Side-chain preferences of a nanobody designed against ribose 5-phosphate isomerase

The target is a ribose 5-phosphate isomerase from Clostridiaceae, or possibly one domain of it. The site is mostly helical, with short loops, and mixes hydrophobic side chains with polar and charged ones. Every structure and binding effect described here is computed, not measured.

The target sequence is: MKRYFNDKEKVYSKIINMLCKYQGLSKKELLSILKDESCRYLFFLLVNKYECYDLDILKRDFPSVNKNNMKNNIKKAKEKLLLNKHIRDMYFEAEEVIDRAK

The starting nanobody, of 124 residues, is: DVQLVESGGGLVQPGGSLRLSCAASGFIIFIHVLGWFRQAPGKEREFIGAINLNSGSTYYAVSEKGRFTISRDNSKNTLYLQMNSLRPEDTAVYYCAAGYPFAKIGSSSGYRYWGQGTLVTVSS

Predicted complex (target, then binder):
Amino acid sequence: MKRYFNDKEKVYSKIINMLCKYQGLSKKELLSILKDESCRYLFFLLVNKYECYDLDILKRDFPSVNKNNMKNNIKKAKEKLLLNKHIRDMYFEAEEVIDRAK
Amino acid sequence: DVQLVESGGGLVQPGGSLRLSCAASGFIIFIHVLGWFRQAPGKEREFIGAINLNSGSTYYAVSEKGRFTISRDNSKNTLYLQMNSLRPEDTAVYYCAAGYPFAKIGSSSGYRYWGQGTLVTVSS
């Protein structure tokens, strides 16, 4: 149980580090950007893609996330992905970069 | 690593027209705004206009009403600035800039990434 949680936390940290590295951002700057709803939903899609969309991990950086809104956050994020070309372009570019780092 | 490359600058006669291009490449995640600025010798960098990449909405400095048009090729990450009725006072280095959602659109401090600029000279 602890080891499984730690593996998800390692993947989460890797995503954060890659996003910061490729944009020249500190974690503090990245979290400030993620206060924007569209950016936050895009980030949640990435975290979900890599199987680390987990309340205990996310609530440390995103206090507004709770049991009640976890599913709805992903539903809304997928709707934005479907409806917005710029969001789709950003998502697939991020996915490629993260996958290349494997 | 976001990279912006401007092109299309040069020498043009007063009354002429010129179209500038800005090619955006690299890791563009969370970039929501592309803008145009210019800087004449000895002057501060001046906002021209910008486009929101999510909504497609355009914003222009009040002083540039009617002469300059911003557009974007949706199939490419390319921003354009069409400049008409050019005057000698339009002589400047023109910059493309990119910003995150919190950027104040009309302020240069709101943009994280900048191109090297392209020189436009309006002279007889």

Numbering runs sequentially along each chain, without an antibody scheme. The nanobody meets the site mainly through its three binding loops, CDR1 to CDR3. Each step alters the incumbent, the best design so far.

As far as binding the target goes, the first substitution, R112N, is predicted to be strongly detrimental. The binder's Arg112, in CDR3, forms a salt bridge with target Glu29 and a hydrogen bond to the backbone of target Gly24. With asparagine, no reliable complex emerges. The shorter, neutral amide probably lacks the reach and charge that suit this spot, and arginine stays.

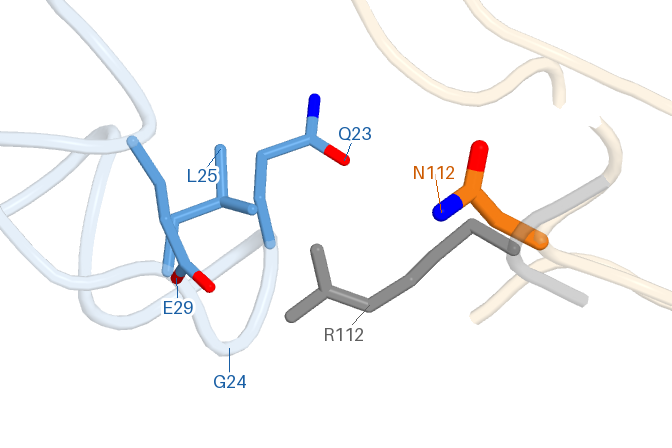
R112N near target Gln23, Gly24, Leu25 and Glu29, with the old side chain gray, the new one orange and target residues blue. Only one of the repeated predictions is pictured each time, with dashes for its possible hydrogen bonds; some don't hold up in repeat predictions, and the text doesn't count them.

The computed affinity conferred by F30L+N54S trails far behind that of the incumbent. In CDR1, Phe30 rests against target Leu30, Ile33, Leu34, Cys39 and Leu42, while Asn54 in CDR2 has a backbone hydrogen bond to target Asn84. The variant cannot be placed with confidence. Leucine may underfill the hydrophobic patch, but the two effects cannot be separated.

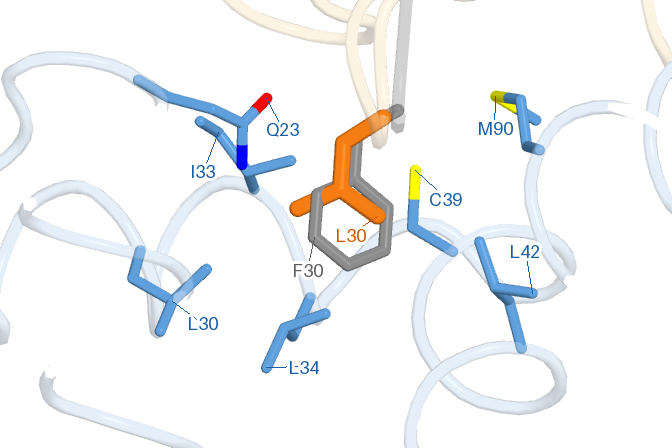
F30L among target Leu30, Ile33, Leu34, Cys39 and Leu42.

The next step is I31T, and predicted binding worsens. The binder's Ile31, in CDR1, makes a backbone hydrogen bond to target His86, whereas the variant has no dependable pose. Threonine could offer the same backbone bond, so that contact does not explain the loss.

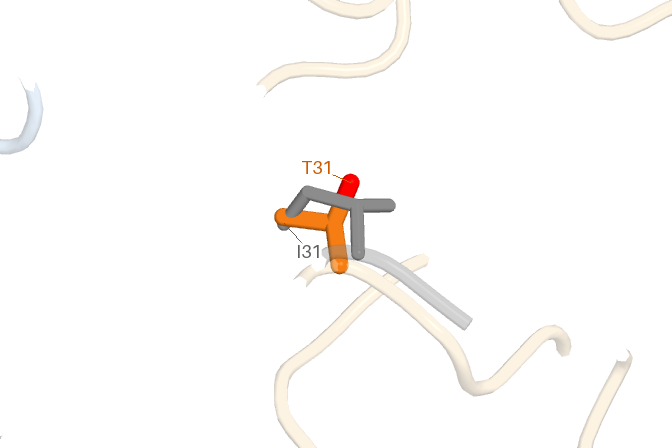
I31T, with no target residue near enough to be drawn.

The L34M variant is expected to bind the target about as well as the incumbent. Neither leucine nor methionine at this CDR1 position touches the target steadily, which fits a neutral exchange of hydrophobic residues. A backbone hydrogen bond from framework Asn74 to target Lys85 disappears at no evident cost. The starting design remains the incumbent.

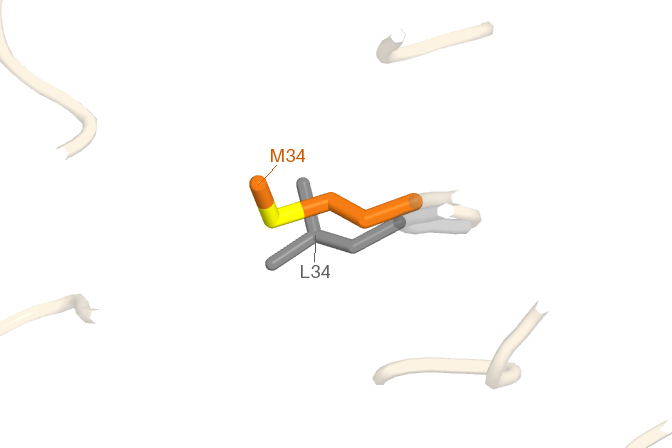
L34M, with no target residue within drawing distance.

The H32M variant is modelled as a better binder than the incumbent. His32, in CDR1, touches only target Met90, whereas methionine also reaches Ser38 and Cys39. Its flexible, nonpolar chain plausibly fits among these helical residues better than a rigid, polar ring. Elsewhere, binder Asn54 gains hydrogen bonds to target Ser38 and Asn84, and binder Tyr100 settles against target Gln23, although framework Asn74 loses its bond to target Lys85. H32M is carried forward.

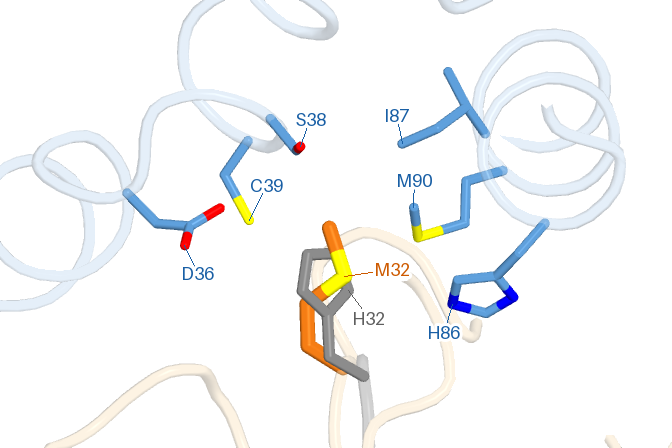
H32M beside target Ser38, Cys39, His86, Ile87 and Met90.

Variant Y100I behaves in the prediction as a severely compromised binder. Tyr100, in CDR3, hydrogen-bonds to target Gln23 and lies against that residue, Leu25 and Ile33. Isoleucine yields no convincing complex. It is hydrophobic but has neither the flat ring nor the hydroxyl, a combination that seems to suit this partly polar surface.

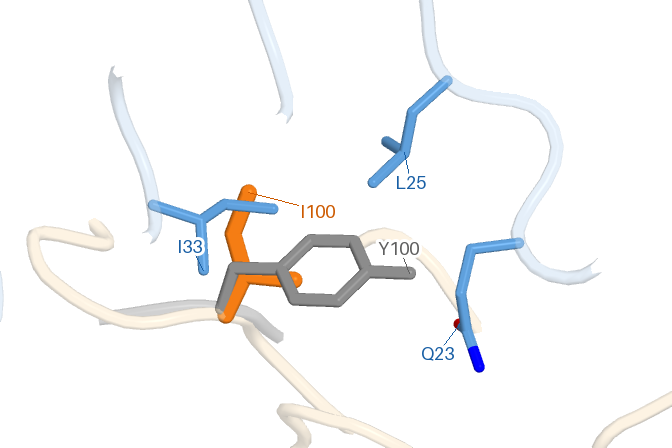
Y100I beside target Gln23, Leu25 and Ile33.

For binding to the target, M32F is computed to be highly detrimental. Phenylalanine keeps the contacts of binder Met32 with target Ser38, Cys39 and Met90, and adds His86 and Ile87. However, binder Ile28 and Ile29 lose their backbone hydrogen bonds to target Glu93 and Gln23, respectively, and binder Tyr100 loses its packing against Gln23. The rigid ring may win its local contacts by displacing the surrounding loop.

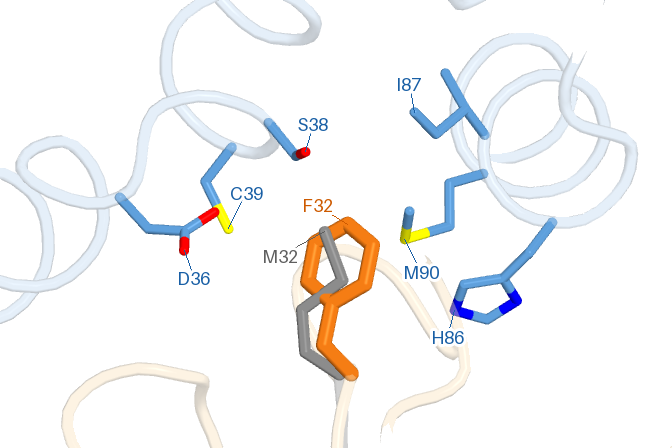
M32F among target Ser38, Cys39, His86, Ile87 and Met90.

The predicted affinity of N54D+R112S falls far below the incumbent's. Binder Asn54 hydrogen-bonds to target Ser38 and Asn84, and binder Arg112 engages target Gly24 and Glu29. With both replaced, the pose is uncertain. Serine cannot form the salt bridge, which recalls R112N, but the new negative charge in CDR2 may also contribute.

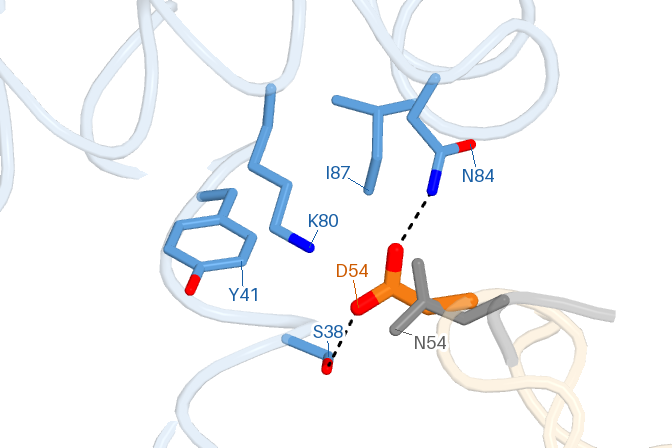
N54D near target Ser38, Tyr41, Lys80, Asn84 and Ile87.

With Y113R, modelled binding worsens. Tyr113, in CDR3, hydrogen-bonds to the backbone of target Gln23, and arginine does the same. The contacts therefore leave the decline unexplained, and tyrosine is retained.

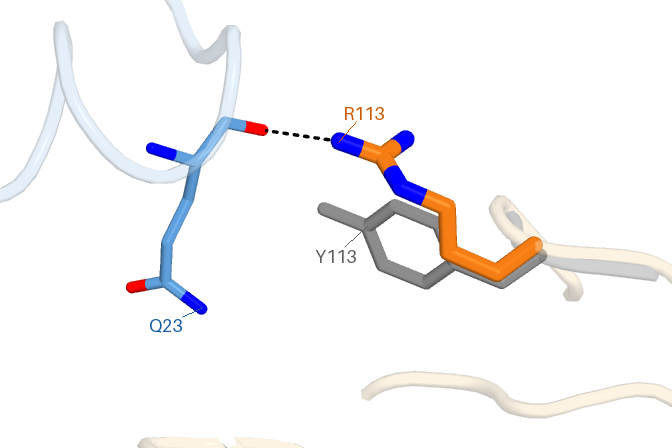
Y113R beside target Gln23.

The I29Y variant is expected to bind the target far worse. Ile29, in CDR1, nestles against target Leu19, Gln23, Leu42 and Ala94 and makes a backbone hydrogen bond to Gln23. Tyrosine gives no trustworthy placement, probably because its long ring and polar tip fit poorly in this mostly aliphatic space.

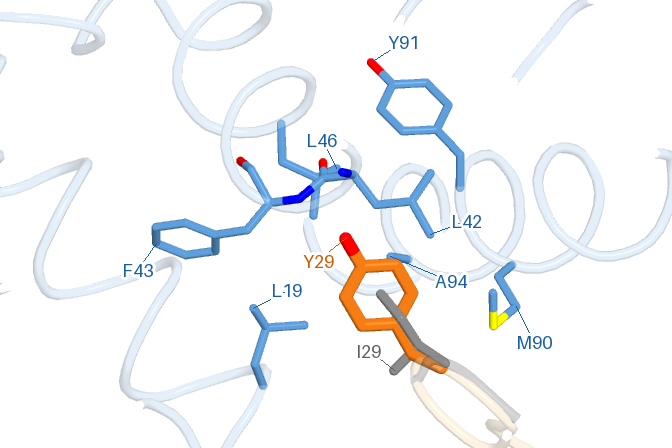
I29Y among target Leu19, Leu42, Phe43, Leu46, Met90 and Ala94.

Against this target, I31F+L53G is predicted to be a much worse binder than the incumbent. Both original residues meet target His86, Ile31 through a backbone hydrogen bond and Leu53, in CDR2, through packing. The variant has no well-defined pose. Added bulk in CDR1, the missing side chain in CDR2, or both could be responsible.

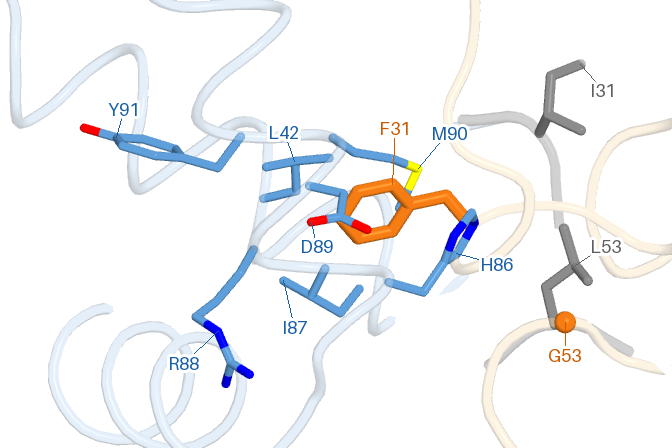
I31F+L53G laid onto the earlier design's pose, near target Leu42, His86, Ile87 and Met90.

Variant F30W behaves as a badly weakened binder in the modelling. In the incumbent, Phe30 is surrounded by target Leu19, Leu30, Ile33, Leu34, Cys39 and Leu42. Tryptophan preserves aromatic character yet produces no reliable complex, suggesting that the pocket has little room for a larger ring system.

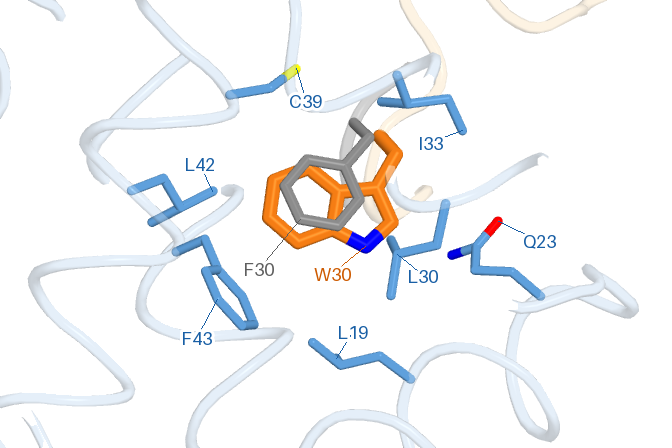
F30W among target Leu19, Leu30, Ile33, Cys39 and Leu42.

As far as predicted binding goes, F27R+F30H is very detrimental. Phe27, in CDR1, lies against target Tyr22, Gln23, Glu93 and Val97, while binder Phe30 fills its hydrophobic pocket. The variant's contacts cannot be assigned with confidence. Burying charged or polar groups in place of phenyl rings is generally costly, though neither substitution is tested alone.

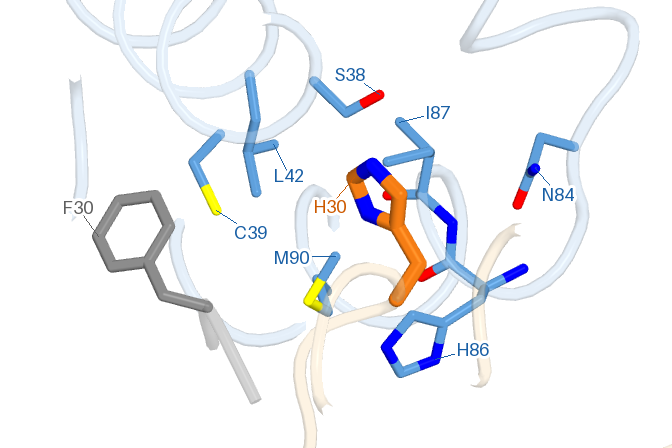
F30H laid onto the earlier design's pose, near target Ser38, Cys39, Leu42 and Met90.

The modelled affinity conferred by N54H trails that of the incumbent. Histidine keeps the backbone hydrogen bond to target Asn84, but trades asparagine's side-chain bonds to target Ser38 and Asn84 for packing against Ser38 and Ile87. Binder Ile28 also loses its backbone bond to target Glu93. The ring may be too bulky here to leave the rest of the interface undisturbed.

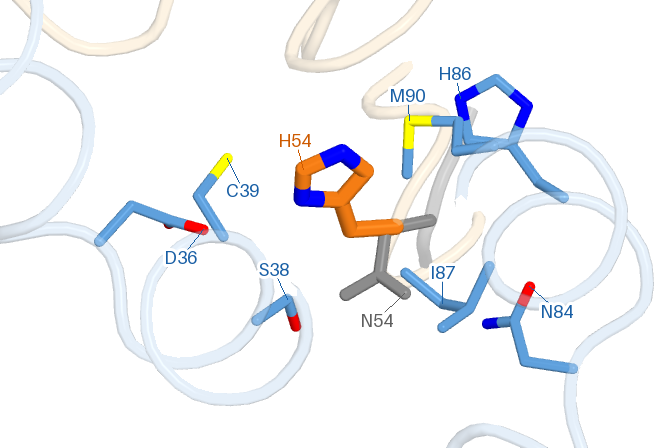
N54H near target Ser38, Asn84, His86 and Ile87.

The following step is I29Q+I31F, and computed binding worsens sharply. In the incumbent, Ile29 meets target Leu19, Leu42 and Ala94, and the two isoleucines make backbone bonds to target Gln23 and His86. No dependable pose remains. A polar amide in hydrophobic surroundings is a plausible liability, but its effect cannot be separated from that of the new phenylalanine.

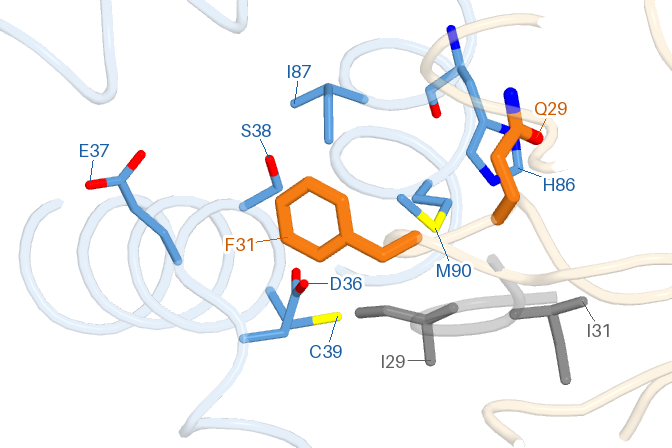
I29Q+I31F laid onto the earlier design's pose, near target Asp36, Ser38, Cys39, His86 and Met90.

The V33I+N54G variant is expected to bind the target better than the incumbent. Binder position 33, in CDR1, has no steady target contact as either valine or isoleucine. Gly54 gives up asparagine's bonds to target Ser38 and Asn84 and makes a backbone hydrogen bond to target Lys80. CDR1 also rearranges: Phe27 leaves target Tyr22, Glu93 and Val97 for His86, while binder Ile28 comes to rest on target Tyr22 and Gln23. Glycine's small size and backbone freedom may let the loops reseat, although isoleucine could act from within the nanobody. Both substitutions are carried forward, with the credit unresolved.

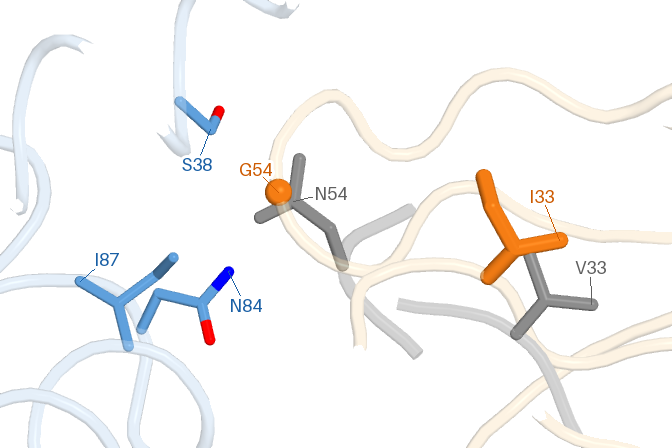
V33I+N54G, shown with target Ser38, Asn84 and Ile87.

The F27M variant is computed to be about as good a binder as the new incumbent. Phe27 touches target His86, whereas methionine touches target Tyr22. Binder Ile28 moves the opposite way, from target Tyr22 and Gln23 to His86, Asp89 and Met90, and binder Ile29 loses contact with target Leu42. Positions 27 and 28 appear able to trade surfaces at little cost. Phenylalanine stays.

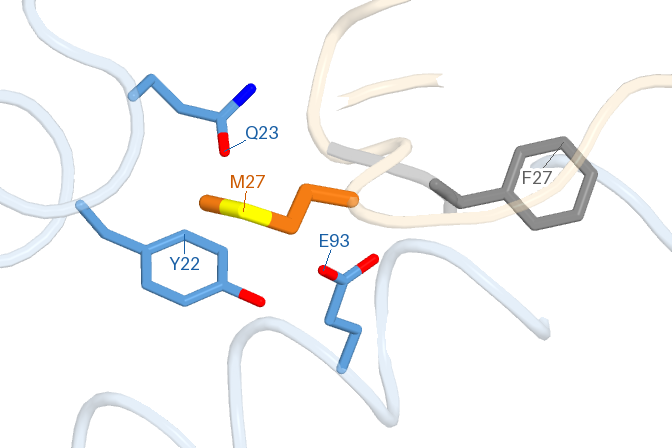
F27M near target Tyr22, Gln23 and Glu93, with the old binder laid onto the new pose.

Variant I28P+G54A is predicted to behave as a compromised binder. Proline keeps the contact of binder Ile28 with target Gln23 but loses Tyr22. Alanine makes its backbone bond to target Asn84 instead of Lys80 and touches Ile87. Binder Leu53 loses its own backbone bond to Asn84, while binder Phe30 gains contact with target Leu42. Both substitutions restrict the backbone, so either might hinder the fit.

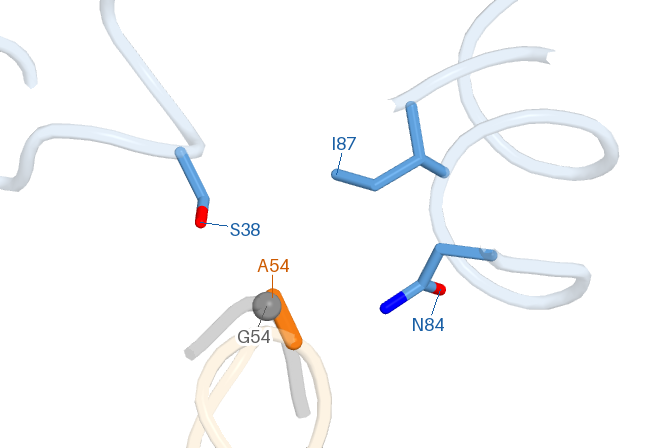
G54A near target Ser38, Asn84 and Ile87.

Where binding is concerned, the reversion M32H is modelled as detrimental. Histidine retains target Ser38, Cys39 and Met90 and exchanges Ile87 for His86. Binder Ile29, Phe30 and Gly54 gain contacts with target Leu19, Leu42 and Asn84, respectively. However, binder Phe27 and Ile28 part from target His86 and Tyr22, and Ile29 loses its backbone bond to target Gln23. That bond also vanishes with M32F, which suggests that methionine helps by letting CDR1 sit well as a whole.

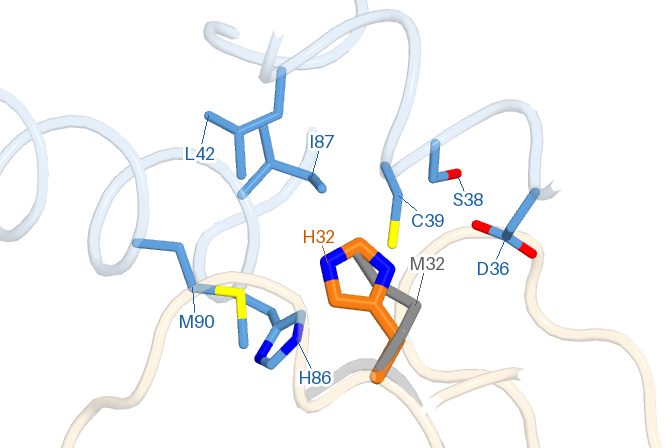
M32H among target Ser38, Cys39, His86, Ile87 and Met90.

The best design overall is therefore H32M+V33I+N54G, which has a confidently modelled interface and is predicted to bind far better than the starting nanobody.

Its sequence is: DVQLVESGGGLVQPGGSLRLSCAASGFIIFIMILGWFRQAPGKEREFIGAINLGSGSTYYAVSEKGRFTISRDNSKNTLYLQMNSLRPEDTAVYYCAAGYPFAKIGSSSGYRYWGQGTLVTVSS

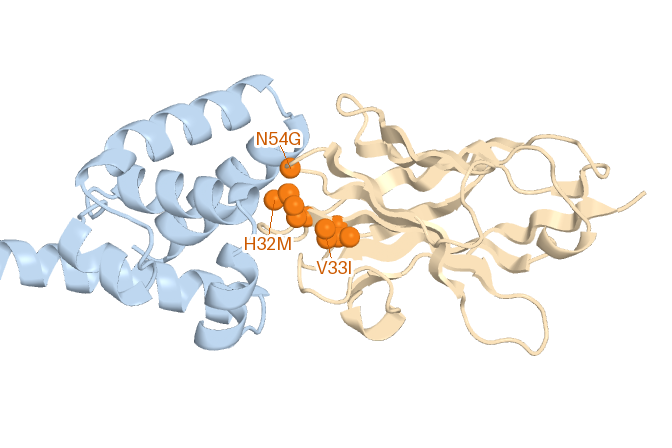
The whole final complex, with the target pale blue, the binder pale orange and the side chains that differ from the start as orange spheres.

The predictions favor a binder whose CDR1 presents hydrophobic side chains of closely matched size. Ile29 meets target Leu42, Met90 and Ala94, Phe30 fills the pocket lined by target Leu19, Leu30, Ile33, Leu34 and Cys39, and a flexible Met32 spans target Ser38, Cys39, Ile87 and Met90. Backbone hydrogen bonds from binder Ile29 and Ile31 to target Gln23 and His86 flank this packing. In CDR2, the favored arrangement has Leu53 against target His86 and Gly54 bonded to target Lys80, with glycine tested only alongside binder Ile33. In CDR3, the predictions prefer tyrosine at 100 and 113 and arginine at 112, near target Gln23.

Binder positions 27 and 34 accept methionine without predicted gain. The predictions argue against rings at binder positions 29 and 32, tryptophan at 30, threonine at 31, histidine at 54, and shorter side chains at 100 and 112. They also disfavor extra local contacts that come at the expense of the backbone bond between binder Ile29 and target Gln23.